# A nanobody against a Clostridium botulinum sigma factor

The nanobody covers a largely helical surface of a sigma-70 family RNA polymerase sigma factor from Clostridium botulinum, where aliphatic and aromatic side chains lie among charged and polar ones. All structures and binding changes here come from prediction, and none was measured experimentally.

Target sequence: MNYKDIENLVIEAKRGDDEALLKLMVQFKPFIFKTANSFNIKNYDTFDLVQIGYIALINAVDKYKVGSNSFSSYVYTTIKNCMKCTARNNKKHKNILSINSTINECESL

Starting nanobody: QVQLQESGGGLVQAGGSLRLSCAVSGITFSKSVRYWYRQAPGKQRELVAIILPLGLAVYADSAKGRFTISRDNTKNTVYLQMDNLKPEDTAVYYCNADYNYLEYWGQGTQVTVSS

Numbering is sequential along each chain, with no antibody scheme applied.

## The three loops on the helical face

The first variant combines L52R, D98S, Y99F and N100S, and the modelled interface deteriorates sharply. No reliable pose emerges. In the starting binder, L52 rests on target Q51, Y54 and I55, and D98 pairs with target K29. Putting a charge into the first site or removing one from the second could each be costly.

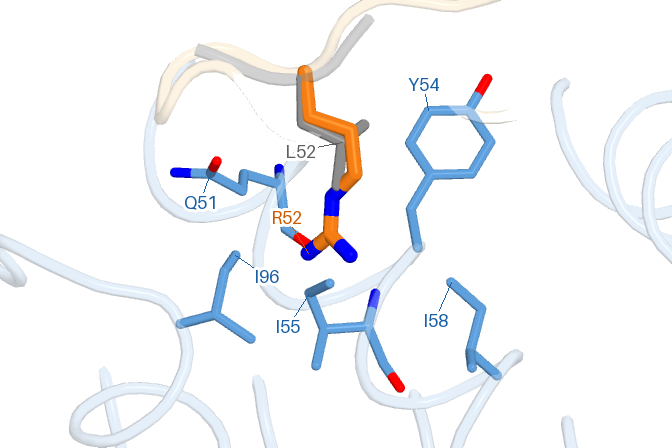
L52R overlaid on the earlier pose near target Q51, Y54 and I55, with the old side chain gray, the new one orange and target residues blue. In every panel, a dashed line is a polar contact in that particular model; some don't hold up in repeat predictions, and the text doesn't count them.

With R34Y and L54N, predicted binding is stronger. Binder position 34 makes no steady contact either way. The asparagine keeps the backbone hydrogen bond to target Q51 but gives up leucine's packing on target K94, N95, I96 and I99, so contacts do not explain the gain. This becomes the best design so far.

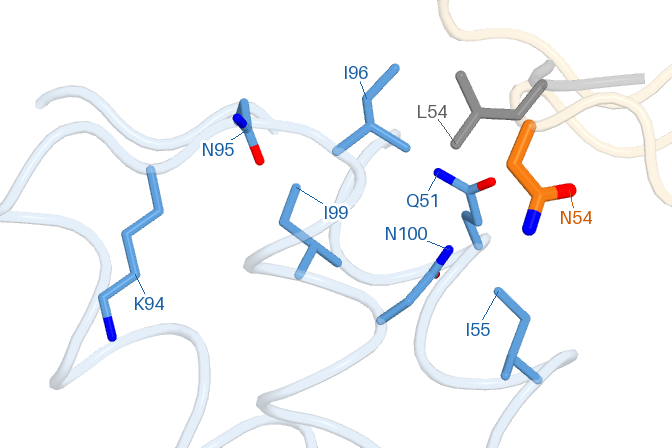
L54N with target Q51, K94, N95, I96 and I99.

Adding V33I and Y99F is predicted to impair binding. The isoleucine reaches target V50 as well as Y54, and phenylalanine lies on target F47 as tyrosine did. Nothing in these contacts accounts for the loss.

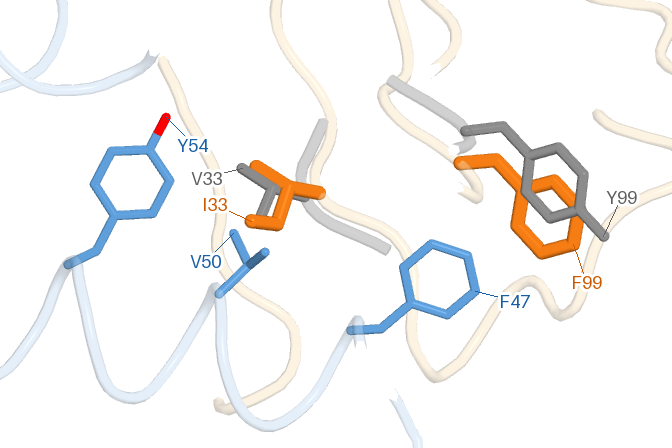
V33I and Y99F with target F47, V50 and Y54.

When V33I is paired with N100D, predicted affinity is much lower. The isoleucine again gains target V50, while binder position 100 loses its glancing contact with target F33, N37 and F47, a small change for so large an effect.

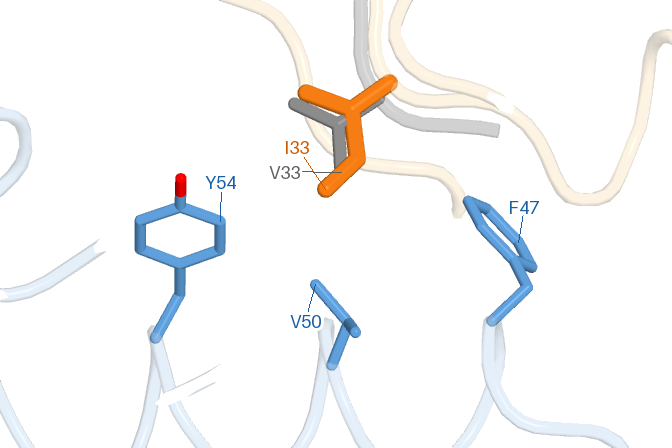
V33I with target F47, V50 and Y54.

## The aromatic and aliphatic patches

Y35W, P53V, V58I and D98G together are predicted to be strongly deleterious. The model cannot place this binder with confidence. Tryptophan lacks the hydroxyl with which binder Y35 can hydrogen-bond to target Y54, and glycine cannot form a salt bridge with target K29, though any of the edits could contribute.

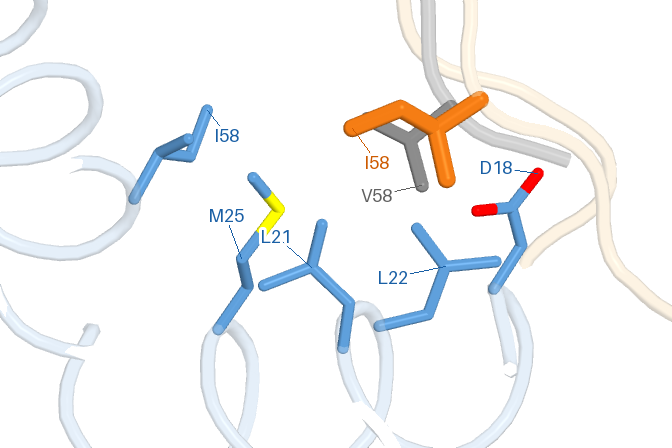
V58I with target L21, L22 and M25.

Predicted binding is also far weaker with V58Y and D98M, which yield no dependable pose. Binder V58 sits against target L21, L22 and M25, an aliphatic patch where a ring may not fit, and methionine removes the charge facing target K29.

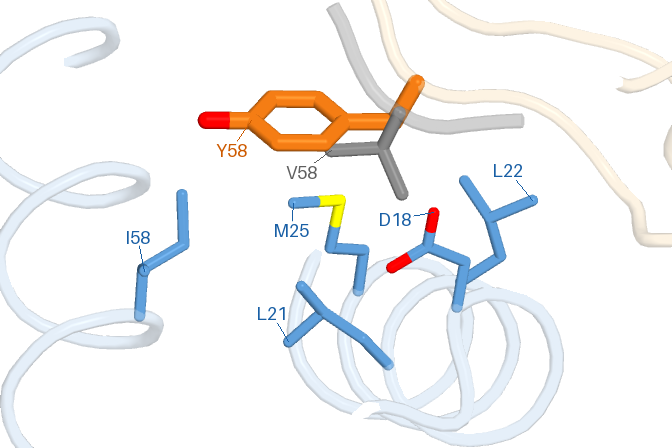
V58Y with target D18, L21, L22 and M25.

For P53L with Y101P, the modelled interface deteriorates badly and the placement is uncertain. Binder P53 had rested on target Q51, and Y101 on target N37. Moving a proline out of one loop and into another may reshape both.

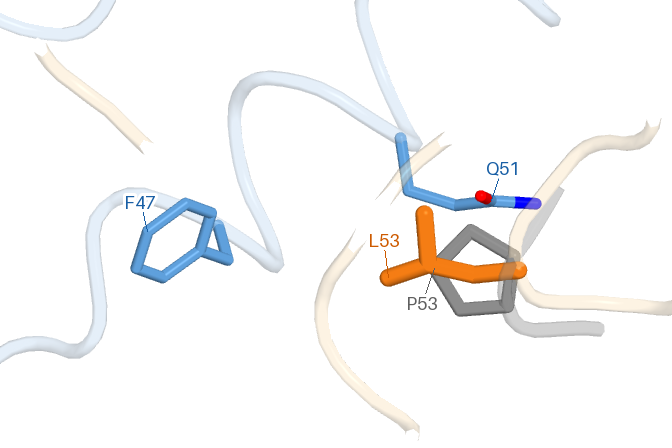
P53L with target F47 and Q51.

A variant carrying S32A, P53R, N100G and Y101P has far lower predicted affinity, again without a settled pose. Binder S32 and N100 had little contact to lose, which casts suspicion on the long arginine beside target Q51 and the missing ring at target N37.

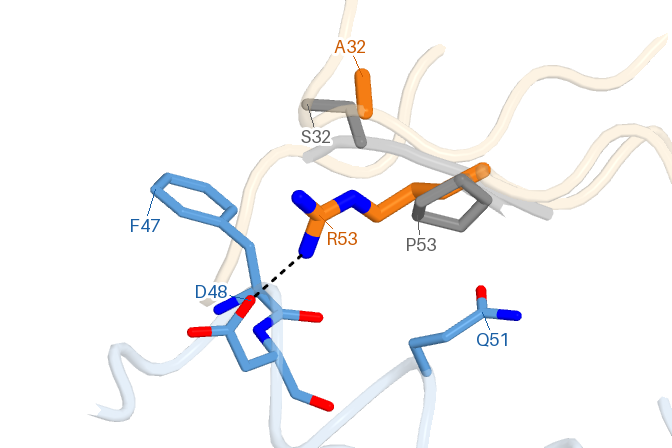
P53R and S32A with target F47, D48 and Q51.

Y35L with Y99F is predicted to impair binding severely. No convincing complex is found. Leucine cannot reproduce binder Y35's hydrogen bond to target Y54 and may not reach target K29, making it a likelier cause than the conservative change at position 99.

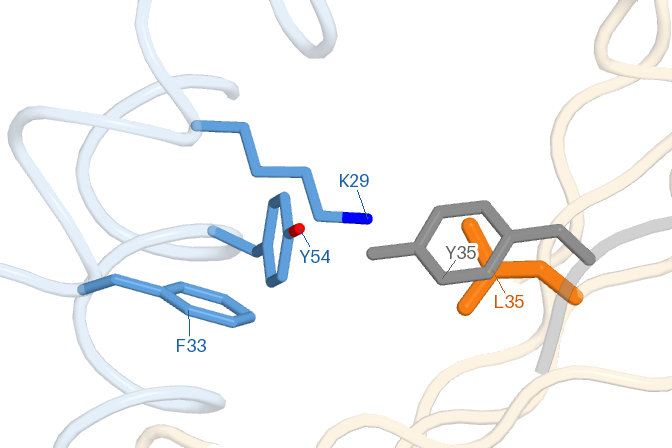
Y35L with target K29, F33 and Y54.

The pair L52F and Y101P is predicted to be highly deleterious, and its pose is unresolved. A rigid ring may crowd target Y54 and I55 where binder L52 fitted, but Y101P has also accompanied large losses without it.

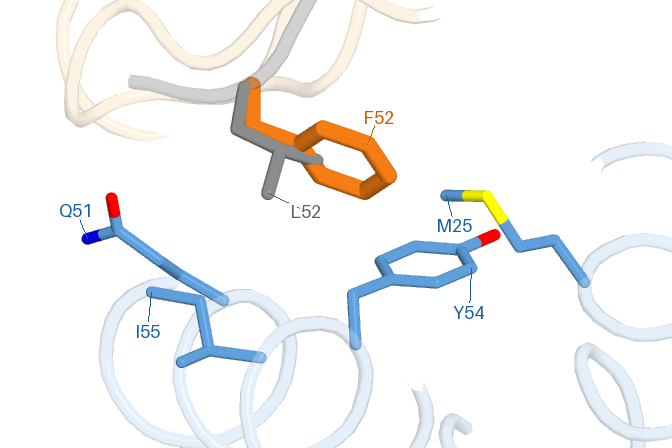
L52F overlaid on the earlier pose, with target M25, Q51, Y54 and I55.

## Around target Q51 and F33

Y35M and P53N make predicted binding much weaker, with no trustworthy pose. Methionine is hydrophobic but cannot replace the tyrosine's hydrogen bond to target Y54, and asparagine replaces the proline that lay against target Q51. Their effects cannot be separated.

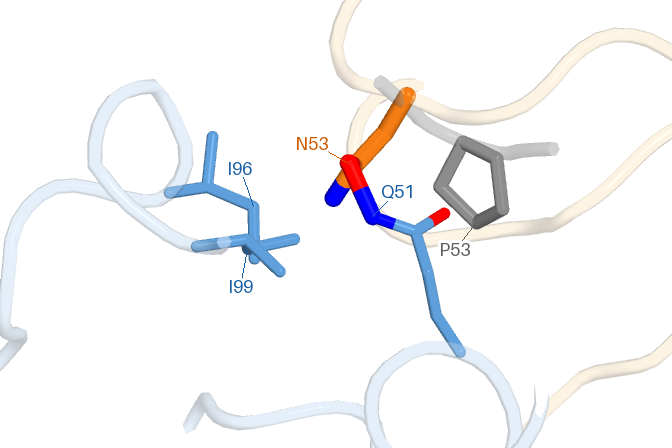
P53N with target Q51, I96 and I99.

With N54L and D98E, the modelled interface deteriorates markedly. The restored leucine regains target K94, N95 and I99, and glutamate keeps the salt bridge to target K29, although binder K31 loses its packing on target D48. Evidently, more contact and a conserved charge do not ensure a better prediction.

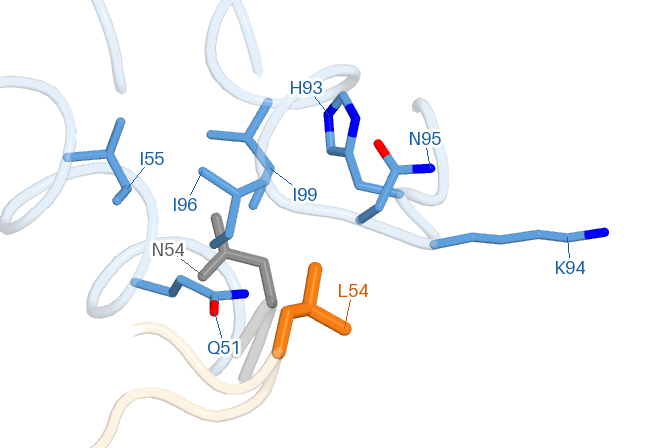
N54L with target Q51, H93, K94, N95 and I99.

The combination of P53G, Y99F, N100D and Y101F is predicted to be beneficial. Binder G53 makes a backbone hydrogen bond to target Q51, as K31 now does, perhaps because glycine lets the loops settle closer. Binder F101 adds target A36 and L49 to the contact with N37, a setting that plausibly suits a ring without a hydroxyl.

Meanwhile, binder F99 leaves target F47, D100 only brushes target Y44, and K31 loses its salt bridge to target D45. No single edit can be credited, and all four pass into the best design so far.

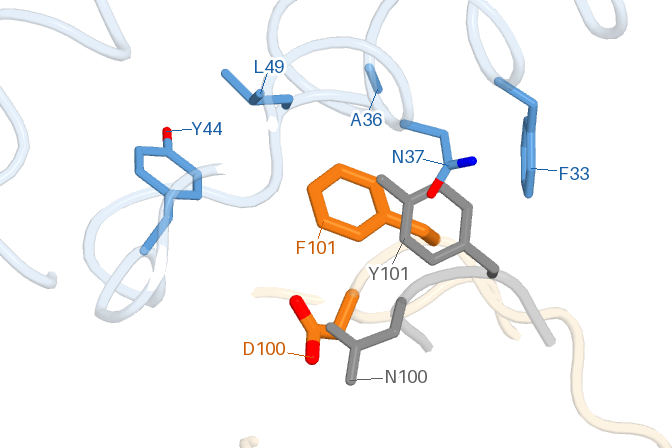
Y101F and N100D with target F33, A36, N37, Y44 and L49, the old binder overlaid on the new pose.

Predicted affinity is lower after V33T and F101P. Threonine stays on target Y54 and gains a hydrogen bond to target Q51, but proline gives up the ring's contacts with target A36, N37 and L49. That loss probably outweighs the new bond.

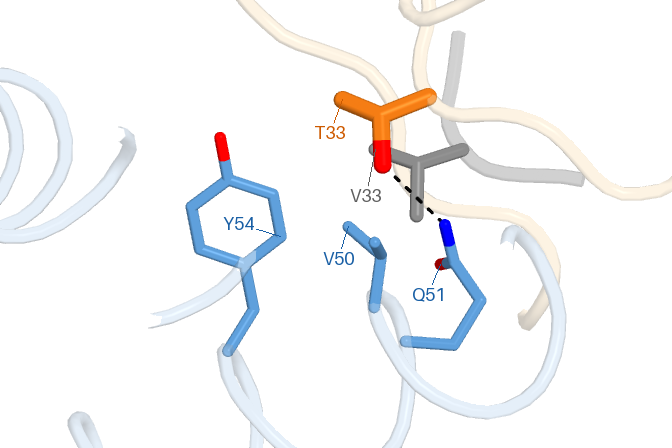
V33T with target V50, Q51 and Y54.

With S32G and V33I, the modelled interface improves. Binder G32 only grazes target Q51, while I33 extends the hydrophobic contact to target V50. Binder K31 now forms salt bridges with target D45 and D48, although binder E103 loses its own to target K29. V33I appeared earlier in poorer variants, so its value may depend on its neighbours. Both edits join the best design so far.

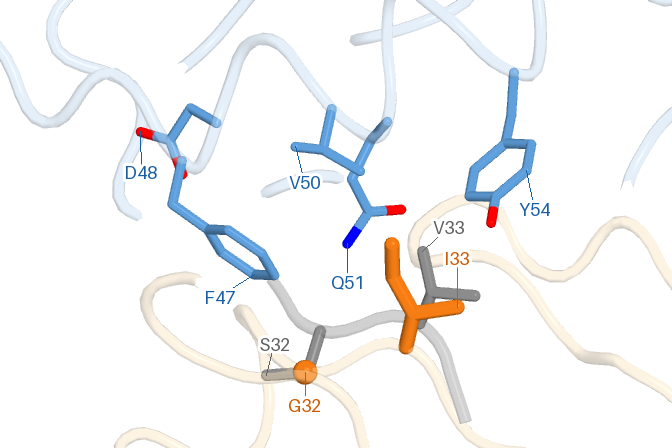
V33I and S32G with target F47, D48, V50, Q51 and Y54.

## CDR3 against target K29 and its neighbours

Y59R, D98S, F99D and F101I are together predicted to impair binding greatly. Binder position 59 stays peripheral, and D99 touches target F47. Serine reduces the salt bridge with target K29 to a hydrogen bond, and isoleucine loses the ring's whole seat on target F33, A36, N37, T46, F47 and V50. These two losses are the likeliest explanation.

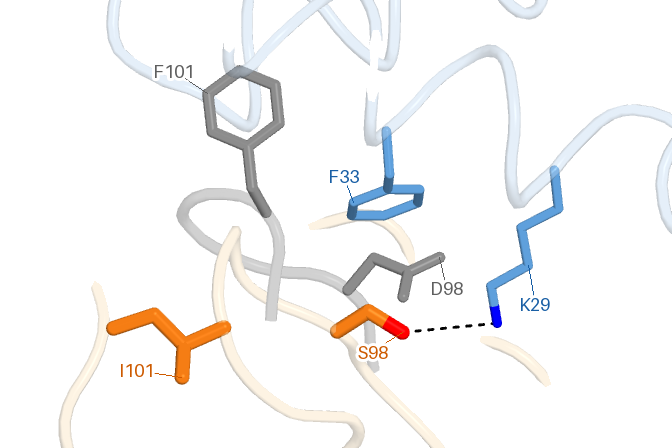
F101I and D98S with target K29 and F33, the old binder overlaid on the new pose.

For G32K, Y35A, D98N and F101S, predicted binding is far weaker, and no pose is credible. Besides adding a long side chain near target Q51, the edits remove the hydroxyl facing target Y54, the charge facing target K29 and the ring beside target F33.

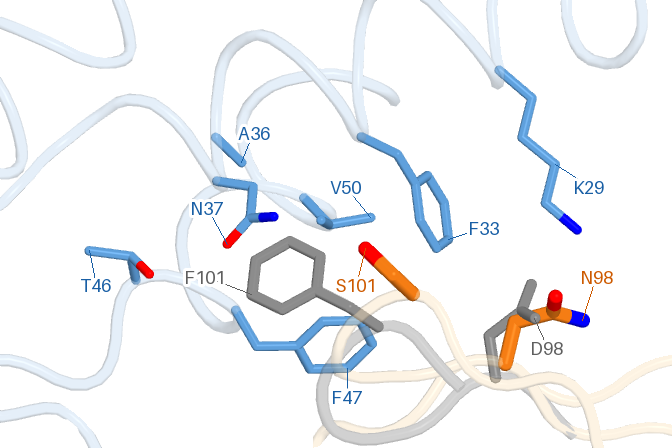
F101S and D98N overlaid on the earlier pose, with target K29, F33, A36, N37 and F47.

## What the target wants

The best design overall carries S32G, V33I, R34Y, P53G, L54N, Y99F, N100D and Y101F. Its modelled interface is confident and much improved over the start.

Final nanobody: QVQLQESGGGLVQAGGSLRLSCAVSGITFSKGIYYWYRQAPGKQRELVAIILGNGLAVYADSAKGRFTISRDNTKNTVYLQMDNLKPEDTAVYYCNADFDFLEYWGQGTQVTVSS

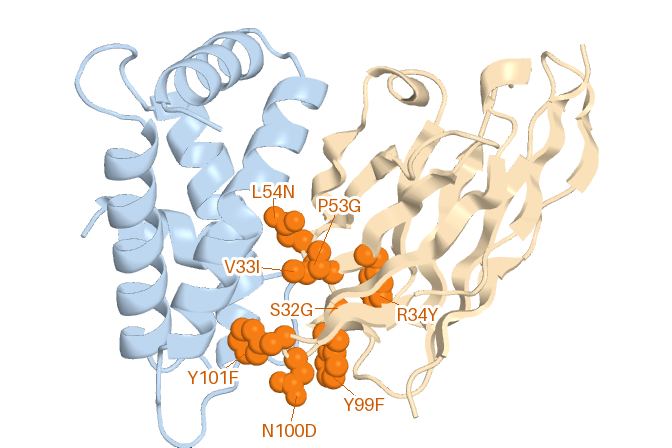
The final complex, with the target pale blue, the binder pale orange and the side chains that differ from the start as orange spheres.

The predictions favor a hydrophobic centre, with binder I33 on target V50 and Y54, L52 on target Y54 and I55, and V58 on target L21, L22 and M25. They favor phenylalanine at binder 101, against target F33 and F47, and tyrosine at 35, hydrogen-bonded to target Y54. Glycine at binder 53 offers its backbone to target Q51, and asparagine at 54 hydrogen-bonds to target N100. Complementary charges surround this centre: binder D98 with target K29, binder K31 with target D45 and D48, and binder K64 with target D18.

The predictions argue against replacing binder Y35 or D98, even conservatively, removing the ring at 101, enlarging 52 or 58, or exchanging proline at 53 for anything tried other than glycine. Every variant combined edits, so these preferences are inferred from recurring patterns.